# Interface Changes in a Minibinder to a Putative Bacterial Oxidoreductase

The starting design, an 86-residue minibinder, lay against a putative bacterial oxidoreductase with its second strand paired to a target strand and its third and fourth helices resting on target helices.

Target sequence: MFDINVFGVIRVTNAVLPVMRAQQSGRIVNLSSIVGLMPQPYMAIYSSTKFAIEGYSESLDHELREYGVRVLLVEPAWTSTAFEANALPVDRPIPAYEARRAGFAQYMAGAVSEGDAPAAVARQVVAAATDRRPRLRYPVGRTAGVAVMRRLAPAGVFDRQLRRANNLPA

Starting binder: MSSSEESIKKFLKKLKKKPVFKNSPSAKYLIEAAESTLKLLKKLAKKKKKKPVPILFAFMDDNLTIGVTKDPKEIEKILEELEKKQ

This is the structural model for those sequences.
């Protein structure tokens, strides 16, 4: 999973950046996710890959700005593309842990059904591509609210909200 | 976005024929997002009476990266070479 989701983005970005630097212009728009801002229980590896894309893009965006090049992020909330549960490795189940995984699976099915439409993602990609003064992050749908809460809410408030959203004990 | 747009449309049509597209909701979703992006850029360019922004799509390891460049030809060659190595 890490090799596919992270190094694919890095290979593309590394290959095109020298040309964009020589042109003194360009933008790279990488797709991240709400889970790059708010890790999801039971999706530790997947969440980590999106955090890596967030950190990689932000670091490069600072380095390349003097060359007129930007590395920007579009952050969808949930899509069927972001979660292919049948492809995730499954460890040996523990009965108590399995009950919580069932609750998480039910939550994820609901979240995916309410996921962002491709057109909503496209609007943020167009904004990233065309804004005169682009932002680093272009959250899609409810990712915008999560981004604000992550920045401004006290850590205890964020912790409780994350646990509640995932049906974890208080 | 004349010849570049045609190249992008051919690329997306080719991806739709791959088994990965048919068997992966994520690949289907990303291709649909790419198509919607292209449509919106065309509409925006017409509405603002400006040239469409040259845009490139790279599909690497089931991830979509979007490039915006004033001169796409060299970058397009690079992306084509990366695609062959998949």
């Amino acid at each position: 999973m890490f090799d596919i989701n992270v190094f694919g983005v890095i290979r593309v970005t590394n290959a095109v950046l020298p040309v964009m630097r020589a042109q003194q212009s360009g933008r790279i728009v990488n797709l991240s996710s709400i889970v790059g801002l708010m890790p999801q229980p039971y999706m530790a590896i997947y969440s980590s890959t999106k955090f890596a894309i967030e950190g990689y893009s932000e670091s490069l965006d600072h380095e390349l700005r003097e060359y007129g090049v930007r590395v920007l992020l579009v952050e969808p909330a949930w899509t069927s593309t972001a979660f292919e549960a049948n492809a995730l490795p499954v460890d040996r189940p523990i009965p108590a842990y399995e009950a919580r995984r069932a609750g998480f699976a039910q939550y994820m099915a609901g979240a995916v059904s309410e996921g962002d439409a491709p057109a909503a993602v496209a609007r943020q990609v167009v904004a990233a591509a065309t804004d005169r003064r682009p932002r680093l992050r272009y959250p899609v749908g409810r990712t915008a609210g999560v981004a604000v809460m992550r920045r401004l809410a006290p850590a205890g408030v964020f912790d409780r909200q994350l646990r509640r959203a995932n049906n974890l004990p208080a | 976005m004349s010849s570049s747009e045609e190249s992008i449309k051919k690329f997306l049509k080719k991806l739709k024929k791959k088994p990965v597209f048919k068997n992966s909701p994520s690949a289907k979703y990303l291709i649909e997002a790419a198509e919607s992006t292209l449509k919106l850029l065309k509409k925006l360019a017409k509405k603002k009476k400006k040239k469409p922004v040259p845009i490139l799509f790279a599909f690497m390891d089931d991830n979509l990266t979007i490039g915006v460049t004033k001169d796409p030809k060299e970058i397009e060659k690079i992306l084509e070479e990366l695609e062959k190595k998949q």

Binder I66 and V68 made backbone hydrogen bonds with target V29 and R27. Helix 3 covered the target surface from P118 to T130, and helix 4 that from V12 to M20. All structures and binding effects described here were computed, not measured. Each mutant was made from, and compared with, the best design so far, termed the template. Swaps always came in groups, so their individual effects remained uncertain.

## 1. L41I+L44M+T65L+I66Y

Binder L41 and L44 touched target V126 and T130, while T65 met target V12 and N30, and I66 met target V29 and V125. These swaps were predicted to leave a much weaker binder. L65 lacked the hydroxyl to bond with target N30, and binder D61 lost its salt bridge to target R11. Y66 kept the strand pairing, though its bulk may have strained the fit.

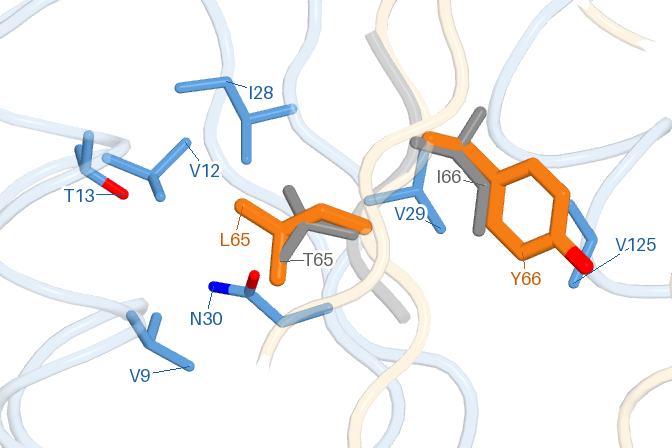
T65L+I66Y near target V12, V29 and N30, with old side chains gray, new ones orange and target residues blue. The close-ups each come from a single predicted structure, whose polar contacts are dashed; some don't hold up in repeat predictions, and the text doesn't count them.

## 2. Y29D+L41F+A58L+M60W

Binder Y29 lay among target T79, T81, A117, P118 and V121; L41 touched target V126, and A58 and M60 shared target V12. The combination greatly weakened predicted binding. No reliable complex emerged, possibly because aspartate removed a well-packed ring while the other swaps added bulk.

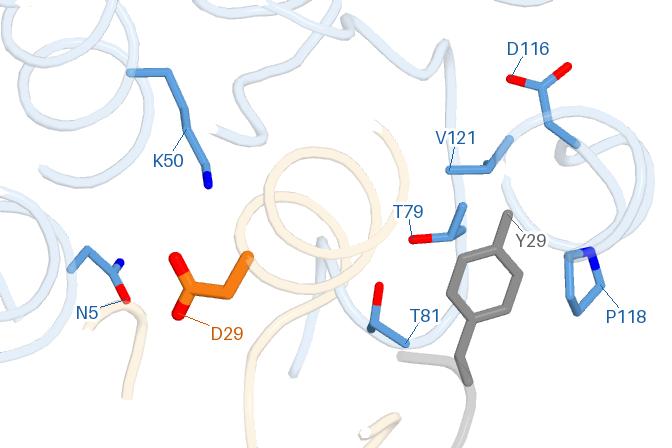
Y29D, overlaid on the template's pose, near target T79, D116 and P118.

## 3. P25H+A58D+N63L+V68Q

Binder P25 grazed target T81, A58 touched target V12, and N63 and V68 bonded to the target backbone at N5 and R27. This mutant's predicted affinity sank far below the template's. The binder docked differently, with D58 at target L31 and Q68 at target M1 and I4. Polar groups probably suited the original nonpolar sites poorly.

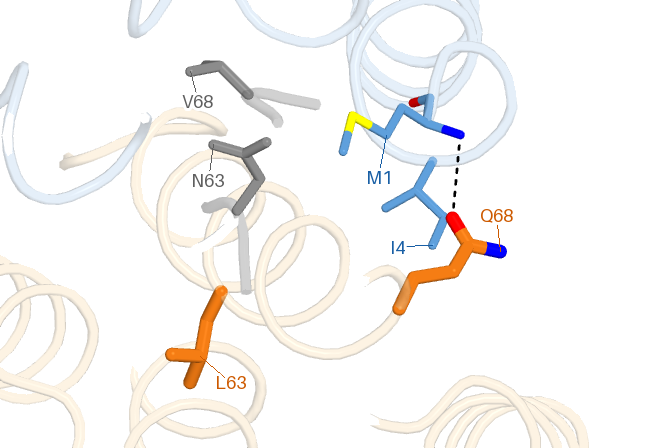
V68Q+N63L with target M1 and I4, the template binder overlaid on the mutant's pose.

## 4. S26N+L40W+V53F+D61W

Binder S26 bonded to target E84, L40 covered target A122, R123 and V126, V53 grazed target A129, and D61 paired with target R11. The swaps gave a weaker binder in the model. W40 retained only target R123, W61 gave up the salt bridge, and several other helix 3 contacts disappeared, suggesting that tryptophan unsettled that helix.

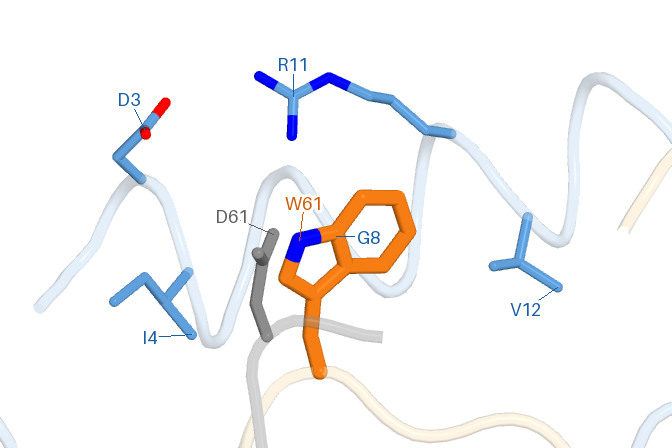
D61W beside target I4, G8, R11 and V12.

## 5. L44K+T65M+I78K

Binder L44, T65 and I78 rested on target T130, V12 and A15, respectively. Replacing them left predicted binding about unchanged. K44 hydrogen-bonded to target T130, M65 reached target V9, and K78 moved to target V19. These gains may have offset the lost bonds to target N30 and R11.

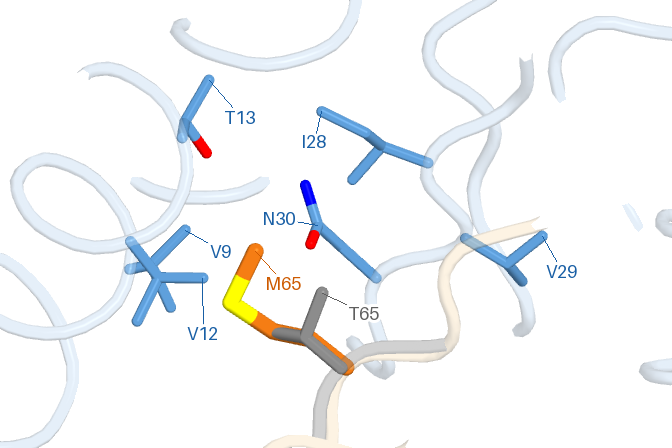
T65M near target V9, V12 and N30.

## 6. T37W+D61L+L64S+D71T

Binder T37, D61, L64 and D71 contacted target V125, R11, L31 and Q23, respectively. Computed affinity fell far below that of the template. Without a dependable pose, the cause was uncertain, although tryptophan may not have fitted between the helices.

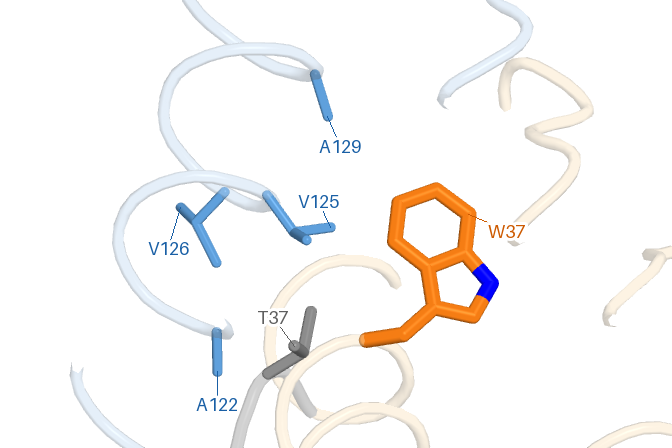
T37W facing target A122, V125 and V126.

## 7. S26T+L44F+E74R+L79K

Binder S26, L44, E74 and L79 lay against target T81, T130, V19 and V16, respectively. These swaps were expected to leave a far weaker binder. It could not be placed reliably; a lysine facing nonpolar target V16 was one plausible cause.

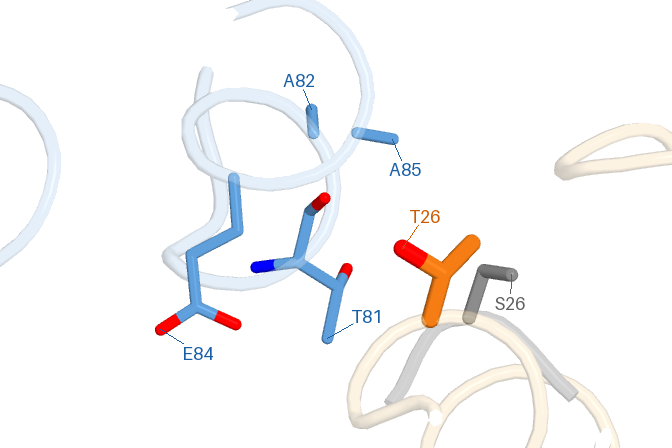
S26T near target T81 and E84.

## 8. M60E+L64V+I66V+I75A

Binder M60 touched target G8 and V12, L64 and I66 met target L31 and V29, and I75 covered target V16, V19 and M20. The swaps sharply weakened modelled binding. No trustworthy pose was found. Shortening three hydrophobic side chains and introducing a charge probably cost too much nonpolar packing.

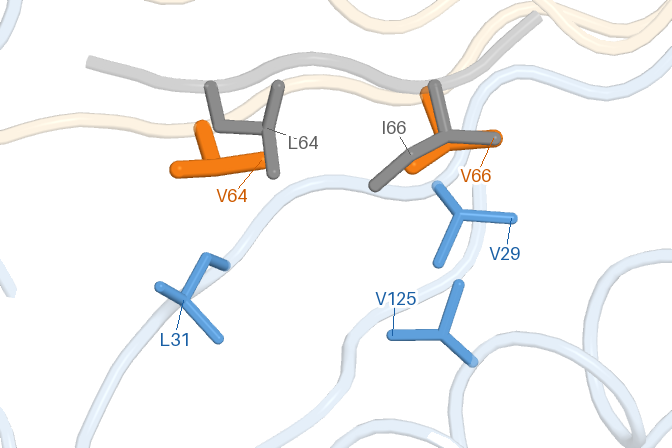
I66V+L64V beside target V29, L31 and V125.

## 9. S36E+L40F+I66V+K70V

Binder S36 and K70 grazed target A122 and Q23, while L40 and I66 rested on target V126 and V29. Predicted affinity dropped far below the template's. F40 kept leucine's partners and V70 reached target V19 and M20, but V66 no longer packed against target V29, and the salt bridge disappeared. These contacts only partly explained so large a decline.

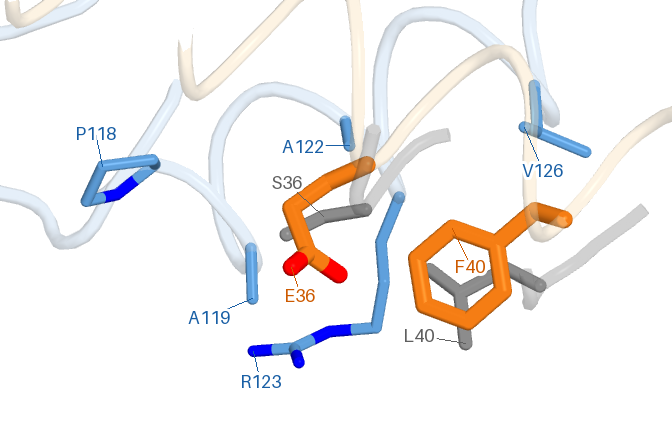
L40F+S36E near target A122, R123 and V126.

## 10. A33F+I66L+L82Y

Binder A33 touched target P118 and V121, I66 target V29 and V125, and L82 target V12 and A15. The swaps produced a weaker predicted binder. L66 kept its partners, Y82 turned to target R11, and F33 reached target V125 as binder T37 lost it. The ring at position 33 may have wedged the helices apart.

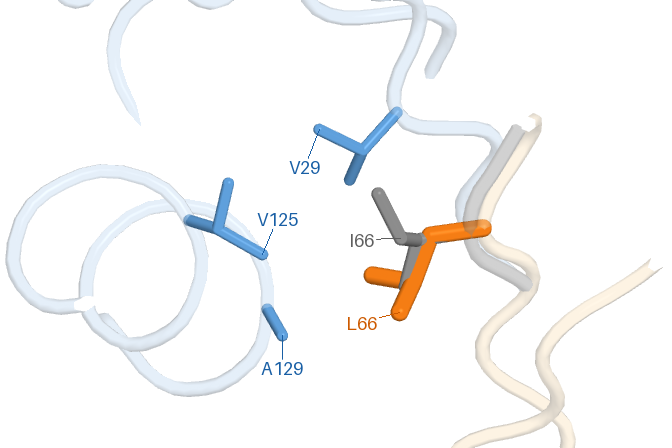
I66L near target V29, V125 and A129.

## 11. A33V+L44V+K50E+D71W

Binder A33, L44 and D71 contacted target P118, T130 and Q23; binder K50 had no stable partner. The set greatly weakened computed binding. V33 and V44 kept their contacts, but W71 lost target Q23, the pose shifted, and binder Y29 left target A117 and V121. The contacts did not reveal which swap caused the shift.

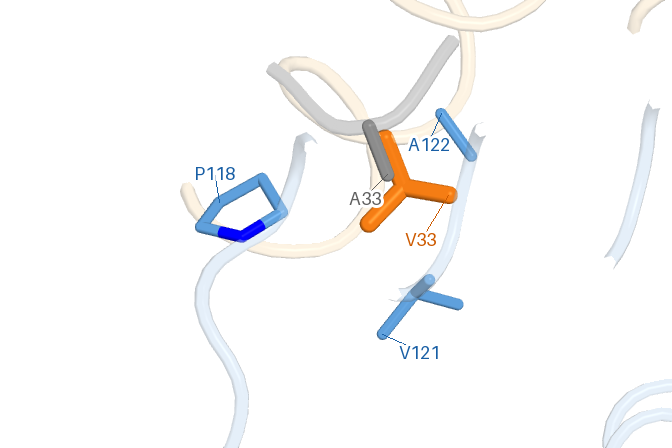
A33V facing target P118 and V121.

## 12. L41A+D61G+G67I

Binder L41 touched target V126, D61 met target I4, G8 and R11, and G67 grazed target M20 and R27. Predicted affinity rose above the template's, and this mutant became the new template. A41 and G61 made only light contact, I67 also brushed target V12 and V16, and binder L64 gained a backbone bond to target L31. A more flexible loop may have let the strand pairing extend, outweighing the lost salt bridge.

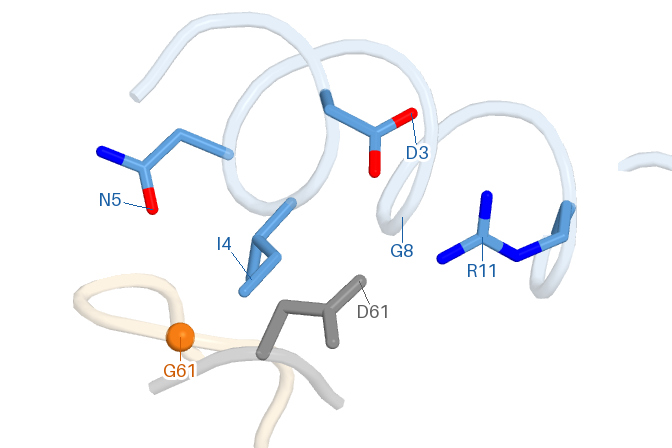
D61G near target I4, N5 and R11.

## 13. S26T+T37V+D62G+V68I

Binder S26, T37, D62 and V68 contacted target T81, V125, N5 and R27, respectively. The swaps were predicted to leave a roughly equal binder and were not retained. T26 bonded to target T81 and E84, V37 added target A122, and I68 kept valine's partners. Lost backbone bonds to target N5 and L31 perhaps cancelled the gains.

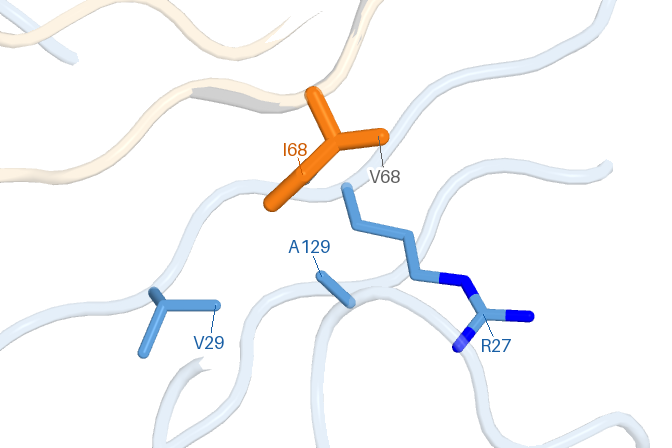
V68I beside target R27, V29 and A129.

## 14. S26T+L30Y+A33I+L44K

Binder S26 touched target T81 and A33 target P118 and V121, while L30 and L44 only brushed target L31 and V126. The combination strengthened predicted binding and became the template. T26 made little contact, but Y30 and I66 packed against target L31, I33 kept alanine's partners, and K44 bonded to target T130. Fuller hydrophobic packing and the added hydrogen bond probably contributed.

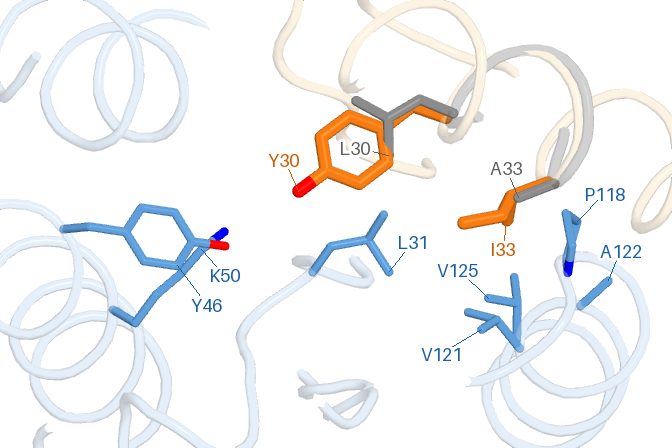
A33I+L30Y near target L31, P118 and V121.

## 15. T26Q+A41V+I66Y+V68W

Binder T26 and A41 grazed target T81 and V126; I66 packed against target V29, L31 and V125, and V68 against target R27 and A129. Modelled affinity sank below the template's. Q26 bonded to target Y46 and N86, and the strands stayed paired, but Y66 and W68 lost packing with target V29 and A129. The rings were probably too large for these sites.

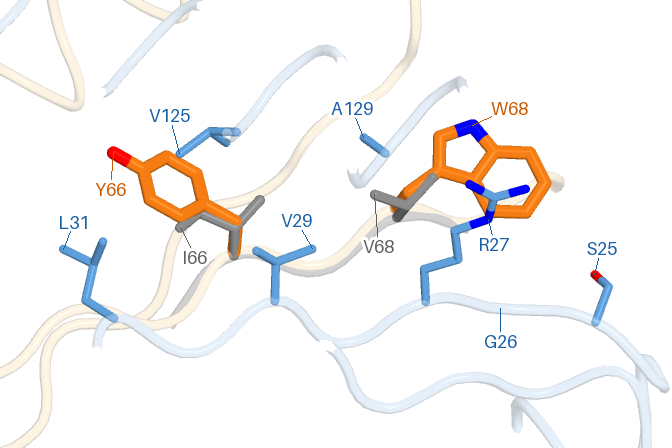
I66Y+V68W near target R27, V29, V125 and A129.

## The resulting design

Mutant 14 was the best predicted binder overall, carrying S26T+L30Y+A33I+L41A+L44K+D61G+G67I relative to the start.

Final binder: MSSSEESIKKFLKKLKKKPVFKNSPTAKYYIEIAESTLKLAKKKAKKKKKKPVPILFAFMGDNLTIIVTKDPKEIEKILEELEKKQ

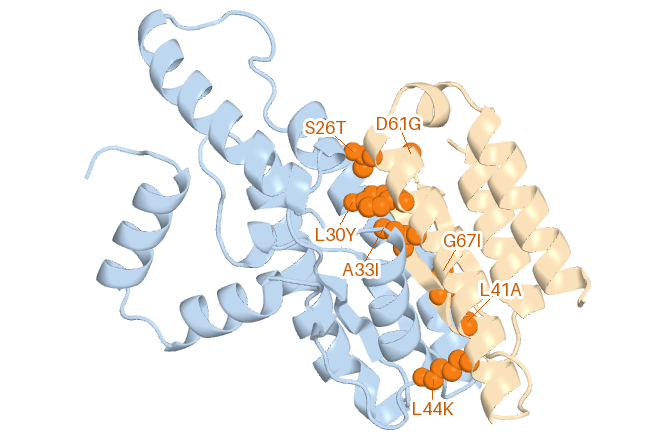
The final complex, with the target pale blue, the binder pale orange and side chains differing from the start as orange spheres.

The predictions favored a binder strand paired with target R27 and V29, bearing isoleucine at position 66 and valine or isoleucine at 68. Every mutant that replaced I66 fared worse, though always alongside other swaps. On helix 3, they favored Y29 and I33 around target P118, Y30 against target L31, a compact residue at 37, leucine at 40, and lysine at 44 to reach target T130. Nonpolar binder A58, M60, I75 and L82 covered the target helix from G8 to M20.

Small residues at binder positions 41 and 61 were favored together with I67, and the salt bridge to target R11 was dispensable in that setting. The predictions disfavored combinations that placed aromatic rings at binder positions 37, 40, 66 or 68, or that shortened or charged the main hydrophobic contacts.